# Fitting an antibody to the loops of a PilZ domain protein

The antibody Fv studied here covers a patch of loops and neighbouring strands on a PilZ domain-containing protein from Arhodomonas aquaeolei. This surface offers acidic side chains, exposed backbone and several nonpolar residues.

Target sequence: MRDARRRPRDVVGQFFPIHHRETGALVGYLTDVSVDGGMLEAHEPLDSGEVYPLELVLETPVDGTDRIAFDARCVWAHKERNAVFHRVGFELVSEDDTVRRQLRAVAERFRLDP

Starting antibody: VH: QVQLQESGPGLVKPSETLSLTCTVSGGSVTSGDYFWGWIRQPPGKGLEWIGSIFRSGRAYYNPSLKSRVTISVDTSKNQFSLKMNSMTAADTAVYYCARIRRPDPSRPQDRGGGEFDYWGQGTLVTVSS VL: QSALTQPPSVSGAPGQRVAISCTGSSANIGGGYEVHWYQQLPRTAPKLLIYGNSNRPSGVPDRFSGSQSGTSASLVITGLQPEDEADYFCQSAEGIKVIIVFGTGTKVTVL

Co-folded model of the target and the binder:
Amino acid sequence: MRDARRRPRDVVGQFFPIHHRETGALVGYLTDVSVDGGMLEAHEPLDSGEVYPLELVLETPVDGTDRIAFDARCVWAHKERNAVFHRVGFELVSEDDTVRRQLRAVAERFRLDP
Amino acid sequence: QVQLQESGPGLVKPSETLSLTCTVSGGSVTSGDYFWGWIRQPPGKGLEWIGSIFRSGRAYYNPSLKSRVTISVDTSKNQFSLKMNSMTAADTAVYYCARIRRPDPSRPQDRGGGEFDYWGQGTLVTVSS
Amino acid sequence: QSALTQPPSVSGAPGQRVAISCTGSSANIGGGYEVHWYQQLPRTAPKLLIYGNSNRPSGVPDRFSGSQSGTSASLVITGLQPEDEADYFCQSAEGIKVIIVFGTGTKVTVL
Repeated sequence: MRDARRRPRDVVGQFFPIHHRETGALVGYLTDVSVDGGMLEAHEPLDSGEVYPLELVLETPVDGTDRIAFDARCVWAHKERNAVFHRVGFELVSEDDTVRRQLRAVAERFRLDP
Repeated sequence: QVQLQESGPGLVKPSETLSLTCTVSGGSVTSGDYFWGWIRQPPGKGLEWIGSIFRSGRAYYNPSLKSRVTISVDTSKNQFSLKMNSMTAADTAVYYCARIRRPDPSRPQDRGGGEFDYWGQGTLVTVSS
Repeated sequence: QSALTQPPSVSGAPGQRVAISCTGSSANIGGGYEVHWYQQLPRTAPKLLIYGNSNRPSGVPDRFSGSQSGTSASLVITGLQPEDEADYFCQSAEGIKVIIVFGTGTKVTVL
């Protein structure tokens, strides 16, 4: 069950932007991180099954890192009627445990774990 | 200085596949600073982006053409190529290759969609029976 | 897709000022994608004229200037010269997939 404190209210404008590493596009904002994947919110859906080279950009570094590059496969994308954002579920496509540890540290620091 | 040169047939029969190659000199298709793109212009008409490719081998396509276009890069020859299936008379155009600036990863405000700073001379492709 | 609208033609006498509009939407120019401009002389490839809304590449005269506001952009030519007679295209990008979009093109005629 998701915790209502997942993104604590503080200063307006603290977000977890996700960019496409090659094109530079702002894809969306990270909302959840799990062991093998996560969720983001975007203005447009991603294509299910496609692998995206993504980068999380942090305002405040976590363990000396302010940018986390990761590859993600879009598993599903859904937008409820009248919602502003599409919700996008993804799975991590990475052989490197360093990326998984970095994302988990961010999730714990900012309460993005489910 | 970077130069781009298109090569390929100028005449294609309807329903056949167009195959064009762009040879790059004075620069490298393996550069992380640029995409390599294909653009077409029907005679007397405007410009249409077909697609682009990065050194990773990942290609990006105009959605209206994606189902019949393949772009590839050959790093050993310093070339990139266009294949377009199922050609029709509506595909008659001058085809250009061009270099496209990739967004600077150190500047988050740079959202991409960069400029085409070097263009080939263009090659006319006519689709006729 | 041609998502950016330009006037089909503009004209001016030598020495005059002409302006070319480039009208987009919240998905492209209004979404923070920069605008670039190209000059295409007859029977030649397009040439980059303005990039990043307002920057001139080396070798482009300072009588060419670009600007962006809201969902639109403008190319201004001051001190119009006969050699400026050409087609002009704006270009931006659109959406999360960064689809490249060109303007419909403007023919500049020098009277």

Numbering runs sequentially along each chain. Antibody residues are marked heavy or light, and all others belong to the target. Every structure and binding effect here comes from computation, not experiment.

At the start, heavy Phe35, Phe54, Ser56, Arg58, Tyr60 and Arg102 gather around target Glu22, while heavy Pro103 lies against target Thr23 and Gly24. From CDR-L3, light Ile96 meets target Val27 and Glu44, light Lys97 pairs with target Asp47, and light Val98 rests on target Thr23 and Ala25. Each round mutates the parent, the best design so far, and is judged against it.

## The Glu22 loop and its surroundings

What happens when heavy Arg102→Lys exchanges one positive residue for another in CDR-H3? Predicted binding is greatly reduced. The arginine lies against target Glu22 and hydrogen-bonds to the backbone of Arg21 and Glu22, whereas the lysine variant cannot be placed reliably. Charge alone seems insufficient, probably because lysine lacks the reach and the spread of hydrogen-bond donors that a guanidinium group provides.

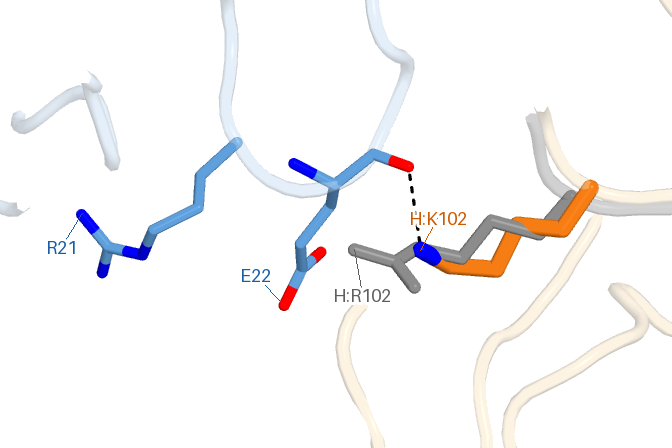
Heavy Arg102→Lys beside target Arg21 and Glu22, with the old side chain gray, the new one orange and the target residues blue. Dashes in these pictures mark polar contacts in a single prediction; the discussion ignores those that don't recur across predictions.

How does heavy Phe54→His / light Ile96→His compare with the parent? It ranks far lower. The phenylalanine packs against target Glu22, and the isoleucine against Val27 and Glu44, with a hydrogen bond from its backbone to Glu44. Polar histidines may serve poorly at these packing sites, but the variant has no dependable bound structure, and the two effects cannot be separated.

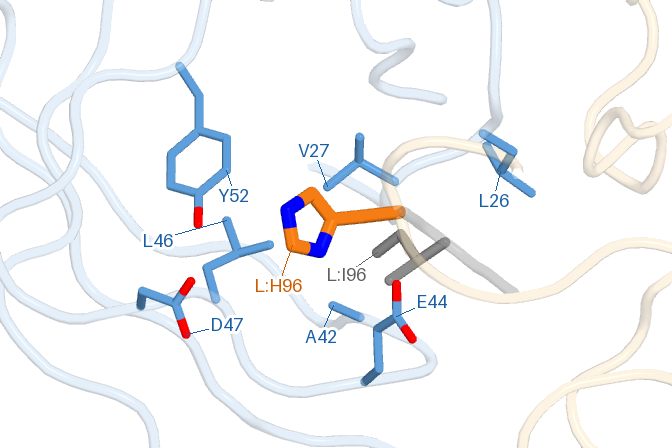
Light Ile96→His among target residues including Val27, Glu44, Leu46 and Tyr52.

What does heavy Tyr60→Thr do in CDR-H2? The predicted effect is strongly negative. The tyrosine spans target His20, Glu22 and Thr23 and hydrogen-bonds to Glu22. Threonine keeps a hydroxyl but holds it close to the backbone, presumably too far away to replace those contacts, and no clear binding mode emerges.

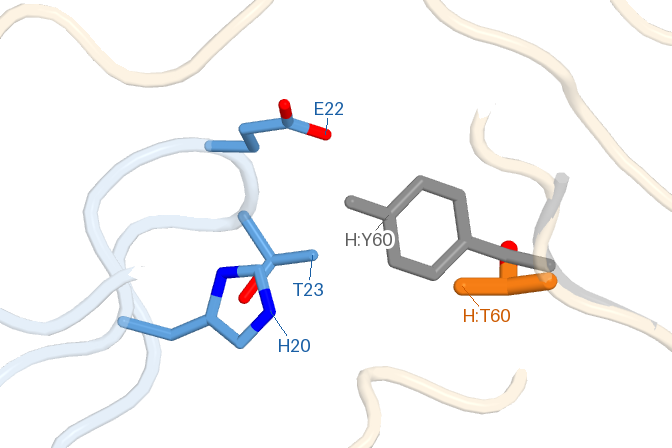
Heavy Tyr60→Thr, overlaid on the parent's pose, with target His20, Glu22 and Thr23.

In the same loop, how does heavy Ser56→Ile / heavy Arg58→Glu fare? It is far inferior by the score. The serine hydrogen-bonds to target Glu22, while the arginine forms a salt bridge with it and also leans on Pro53. The variant's position is uncertain, but removing a donor and bringing a negative charge near a carboxylate could each be costly.

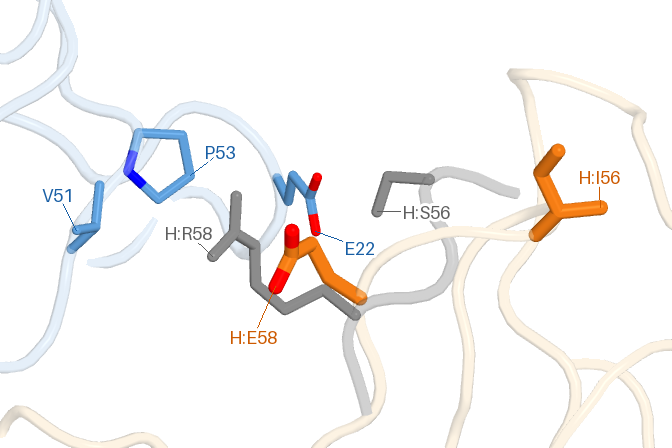
Heavy Ser56→Ile / heavy Arg58→Glu on the parent's pose, near target Glu22, Val51 and Pro53.

What follows from heavy Tyr60→Lys / light Ile96→Val? The pair is predicted to impair binding severely. Lysine might in principle pair with target Glu22, but it gives up the ring that covers His20 and Thr23, and valine offers one carbon fewer to Val27 and Glu44. Lost packing is a plausible cause, with no trustworthy complex to confirm it.

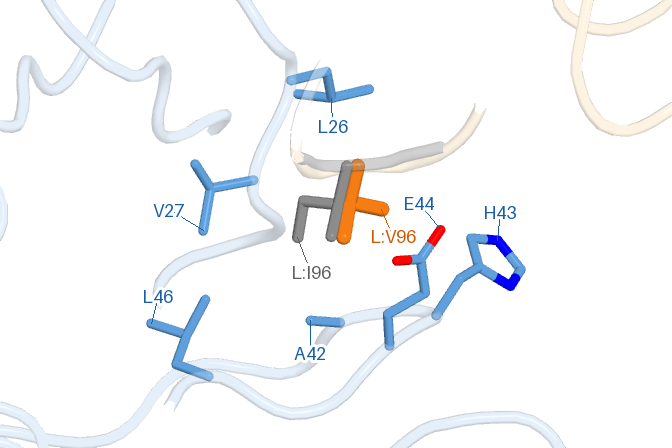
Light Ile96→Val on the parent's pose, with target residues including Val27, Glu44 and Leu46.

Where does heavy Arg58→Trp / light Ile96→Pro rank? Much lower than the parent. Tryptophan cannot keep the salt bridge to target Glu22. Proline restricts the backbone and removes its amide hydrogen, at a position whose backbone bonds to target Glu44. Either change might explain why the antibody finds no settled placement.

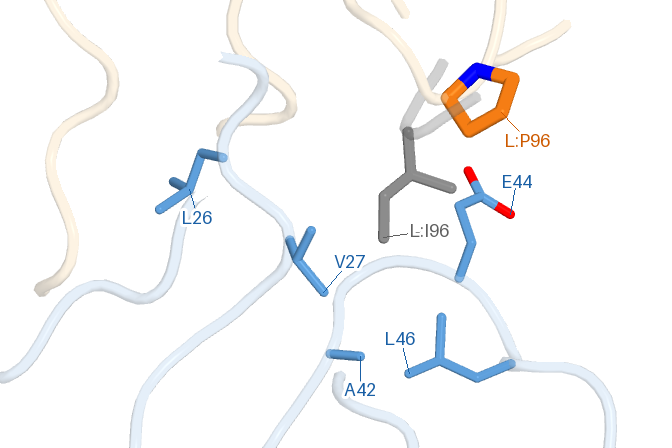
Light Ile96→Pro beside target Leu26, Val27, Ala42, Glu44 and Leu46.

What is the effect of heavy Tyr60→Leu / heavy Pro108→Ala? Predicted binding is reduced. Leucine cannot make the tyrosine's hydrogen bond to target Glu22, and the proline only grazes His19 and Arg67. The loss is milder than with threonine, perhaps because leucine keeps more nonpolar bulk, although the second mutation and an unresolved binding mode leave this open.

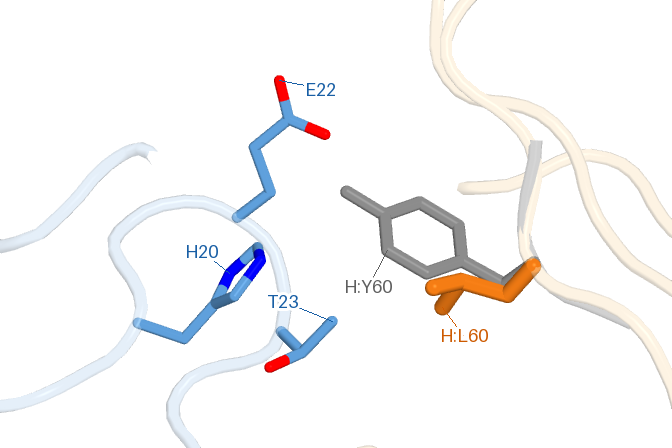
Heavy Tyr60→Leu on the parent's pose, with target His20, Glu22 and Thr23.

How does the design respond to heavy Phe54→Arg / heavy Arg111→Glu? The predicted effect is large and negative. One mutation removes the ring lying on target Glu22, and the other reverses a charge that skims the stretch from Thr23 to Leu26. The new contacts are unknown, but offering Glu22 another arginine evidently does not offset the combined cost.

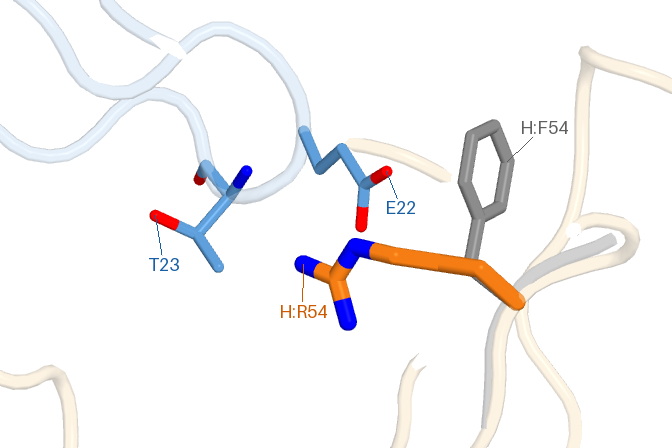
Heavy Phe54→Arg on the parent's pose, next to target Glu22 and Thr23.

What does heavy Arg58→Gln do by itself? It ranks lower. Glutamine can donate hydrogen bonds, but it is neutral and shorter than the arginine that reaches target Glu22 and Pro53. Although the variant cannot be positioned with confidence, this single mutation suggests that the arginine's charge, length or both contribute.

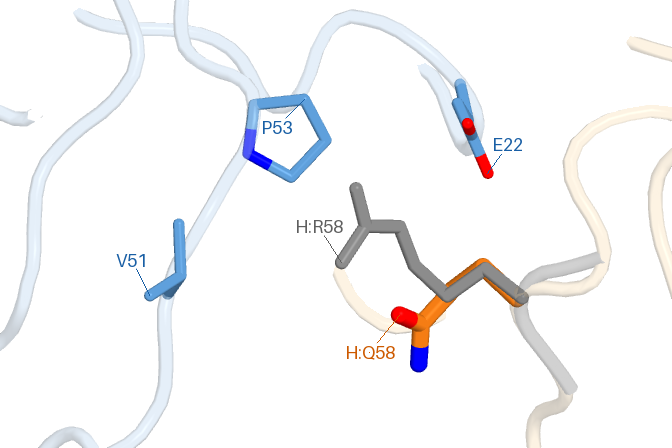
Heavy Arg58→Gln on the parent's pose, with target Glu22, Val51 and Pro53.

What comes of heavy Ser56→Gly / heavy Arg102→Thr? Predicted binding is sharply reduced. Glycine has no hydroxyl for target Glu22, and threonine is probably too short to reach the backbone of Arg21 and Glu22. No reliable complex is found, echoing the earlier lysine variant, though here the two mutations may share the cost.

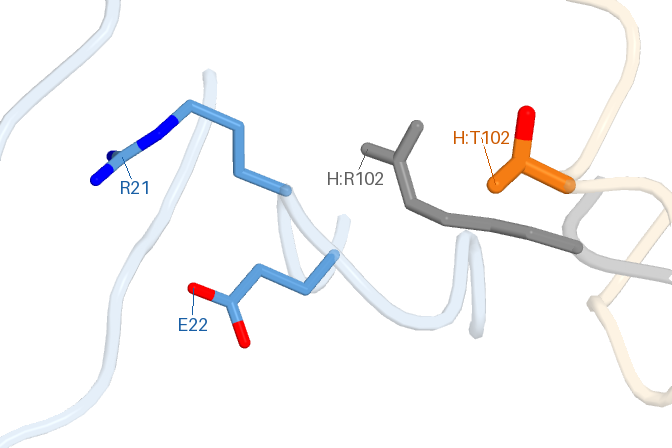
Heavy Arg102→Thr beside target Arg21 and Glu22.

## The light chain between Thr23 and Glu44

With the starting design still the parent, how does light Gly95→His / light Ile96→Lys perform? By the score it is much inferior. The glycine only brushes target Glu44, while the isoleucine packs against Val27 and Glu44. Lysine might complement the acid but is a poor partner for valine. The bound geometry is too uncertain to test that explanation.

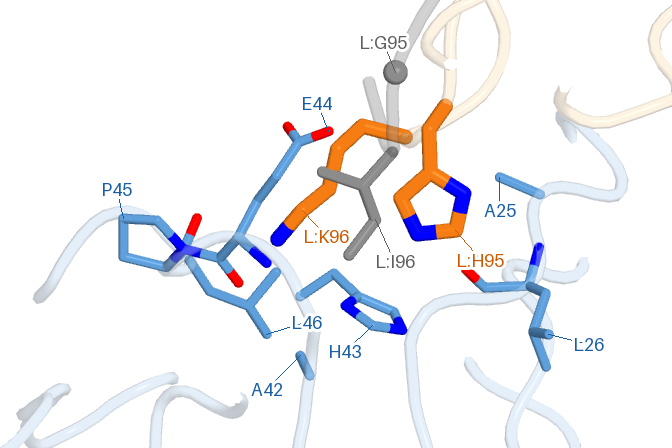
Light Gly95→His / light Ile96→Lys on the parent's pose, with target residues including Ala25, Glu44 and Leu46.

What about light Tyr33→His / light Gly95→Leu? Predicted binding is improved, and this variant becomes the parent. The old residues hardly reach the target. Now light His33, in CDR-L1, hydrogen-bonds to target Glu44, while light Leu95 packs against target Thr23 and hydrogen-bonds to it through its own backbone.

The antibody also shifts. Heavy Phe54 and heavy Arg102 gain packing on target Thr23, and the backbone of light Ile96 bonds to target His20. In exchange, heavy Phe35 leaves target Glu22 and Thr23, and heavy Tyr60 loses its packing on His20. The gain may reflect this whole rearrangement and cannot be assigned to either mutation.

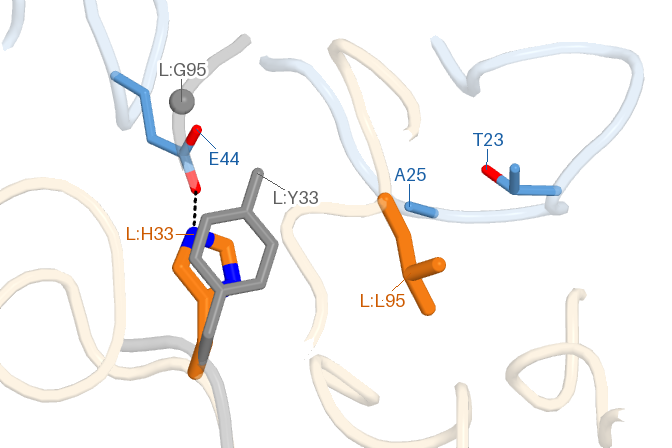
Light Tyr33→His / light Gly95→Leu, with the old antibody laid onto the new pose, near target Thr23, Ala25 and Glu44.

## Both chains around Thr23

On this parent, what does heavy Tyr60→Phe / heavy Arg102→Asn do? It is predicted to impair binding greatly. The tyrosine now makes only glancing contact with target His20, Glu22 and Pro53, whereas the arginine still bonds to the backbone of Arg21 and Glu22 and covers Thr23. Losing the arginine seems the likelier cause, but the mutations come together and yield no dependable structure.

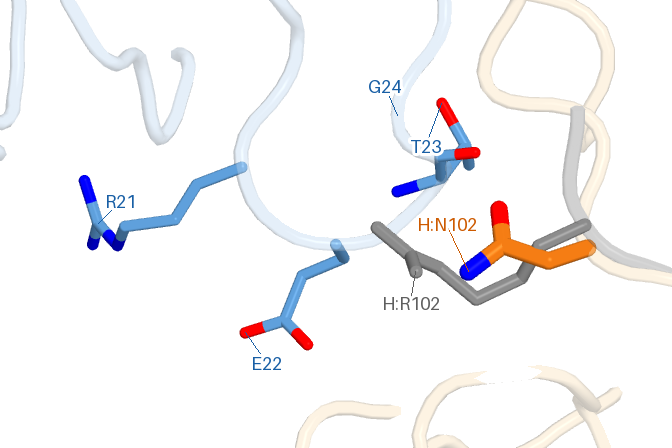
Heavy Arg102→Asn on the parent's pose, with target Arg21, Glu22, Thr23 and Gly24.

How does heavy Phe54→Tyr / light Ile96→Met rank? Far lower. Methionine keeps the isoleucine's packing on target Val27 and Tyr52, adds His20 and Leu46, and makes backbone hydrogen bonds to Thr23 and Glu44 in place of His20. Heavy Phe35 and heavy Tyr60 also recover contacts. However, heavy Tyr54 packs only against target Glu22, and heavy Arg102 and light Leu95 lose their packing on Thr23 too. Enclosing Thr23 may matter more than adding contacts elsewhere.

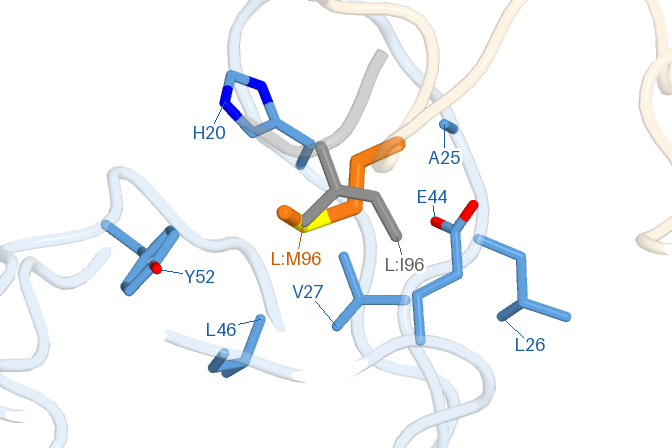
Light Ile96→Met among target residues including His20, Val27, Glu44, Leu46 and Tyr52.

What results from heavy Pro105→Gly / light Glu94→Arg? The predicted effect is positive, and both mutations are carried forward. The glutamate has no lasting target contact, whereas the arginine forms a salt bridge with target Glu44, a plausible benefit on this acidic loop. The proline merely skims His19 and Gly24, and the glycine only Gly24, so contacts say little about that mutation's share.

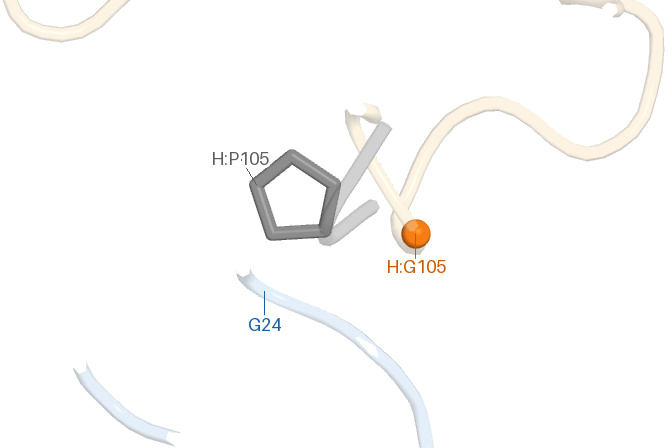
Heavy Pro105→Gly beside target Gly24.

How does heavy Ser56→Leu / light Leu95→Ile compare with the new parent? It is far inferior by the score. Heavy Leu56 loses the hydrogen bond to target Glu22 and finds no stable replacement. Light Ile95, branched closer to the backbone, trades the leucine's Thr23 contacts for packing on Ala25 and a backbone bond to Glu44. Heavy Tyr60 regains its bond to Glu22, but heavy Phe54 slips off Thr23. A looser hold on either Glu22 or Thr23 could explain the result.

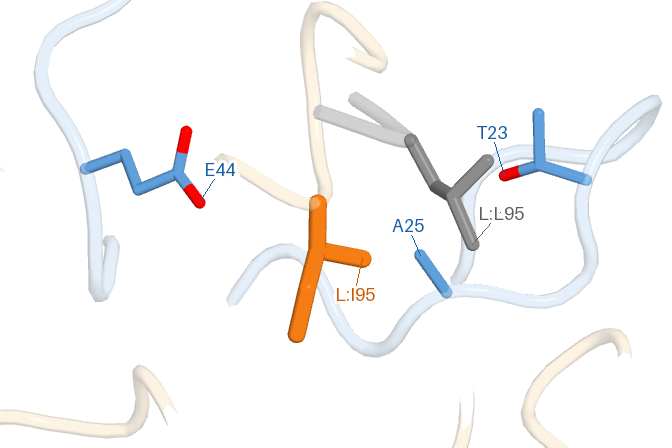
Light Leu95→Ile with target Thr23, Ala25 and Glu44.

What does heavy Pro103→Ser do in CDR-H3? It ranks higher and is kept. The proline rests against target Thr23, while the serine makes a backbone-to-backbone hydrogen bond with it and packs against Gly24 and Ala25. Serine has the amide hydrogen that proline lacks, as well as a freer backbone, which probably allows the new bond.

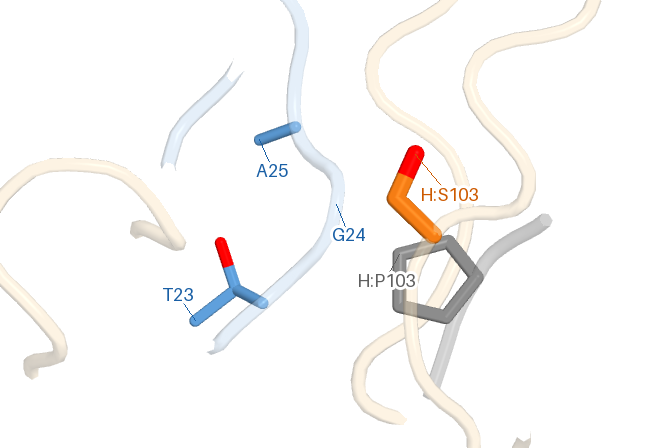
Heavy Pro103→Ser beside target Thr23, Gly24 and Ala25.

## The whole interface

The best design carries heavy Pro103→Ser / heavy Pro105→Gly / light Tyr33→His / light Glu94→Arg / light Gly95→Leu. It ranks far higher than the start, and its interface is predicted with confidence.

Final antibody: VH: QVQLQESGPGLVKPSETLSLTCTVSGGSVTSGDYFWGWIRQPPGKGLEWIGSIFRSGRAYYNPSLKSRVTISVDTSKNQFSLKMNSMTAADTAVYYCARIRRSDGSRPQDRGGGEFDYWGQGTLVTVSS VL: QSALTQPPSVSGAPGQRVAISCTGSSANIGGGHEVHWYQQLPRTAPKLLIYGNSNRPSGVPDRFSGSQSGTSASLVITGLQPEDEADYFCQSARLIKVIIVFGTGTKVTVL

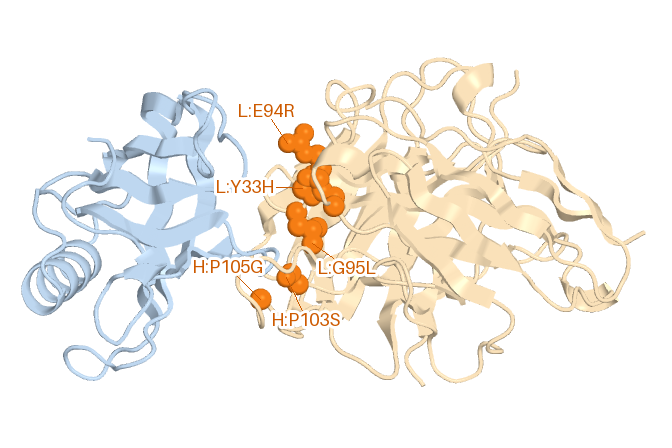
The final complex, with the target pale blue, the antibody pale orange and the side chains that differ from the start as orange spheres.

The predictions favor surrounding target Glu22 with a nonpolar ring at heavy 54, a small hydrogen-bond donor at heavy 56, and arginines at heavy 58 and heavy 102. The first arginine supplies a salt bridge, despite lying near the like charge of target Arg21, and the second grips the loop's backbone. Around target Thr23, they favor packing from heavy Phe54, heavy Arg102 and light Leu95, with serine at heavy 103 offering its backbone.

On the acidic loop, they favor positive side chains at light 94 and light 97, facing target Glu44 and Asp47, with nonpolar light Ile96 against Val27 and Tyr52. Every variant replacing that isoleucine ranks far lower, though each carries a second mutation.

The predictions argue against shortening or neutralizing the two heavy-chain arginines, giving up the heavy Ser56 hydroxyl, or trimming heavy Tyr60 while it lies against the loop. Several of these preferences rest on paired mutations, but together they suggest avoiding any gain in contacts that comes at the expense of target Glu22 and Thr23.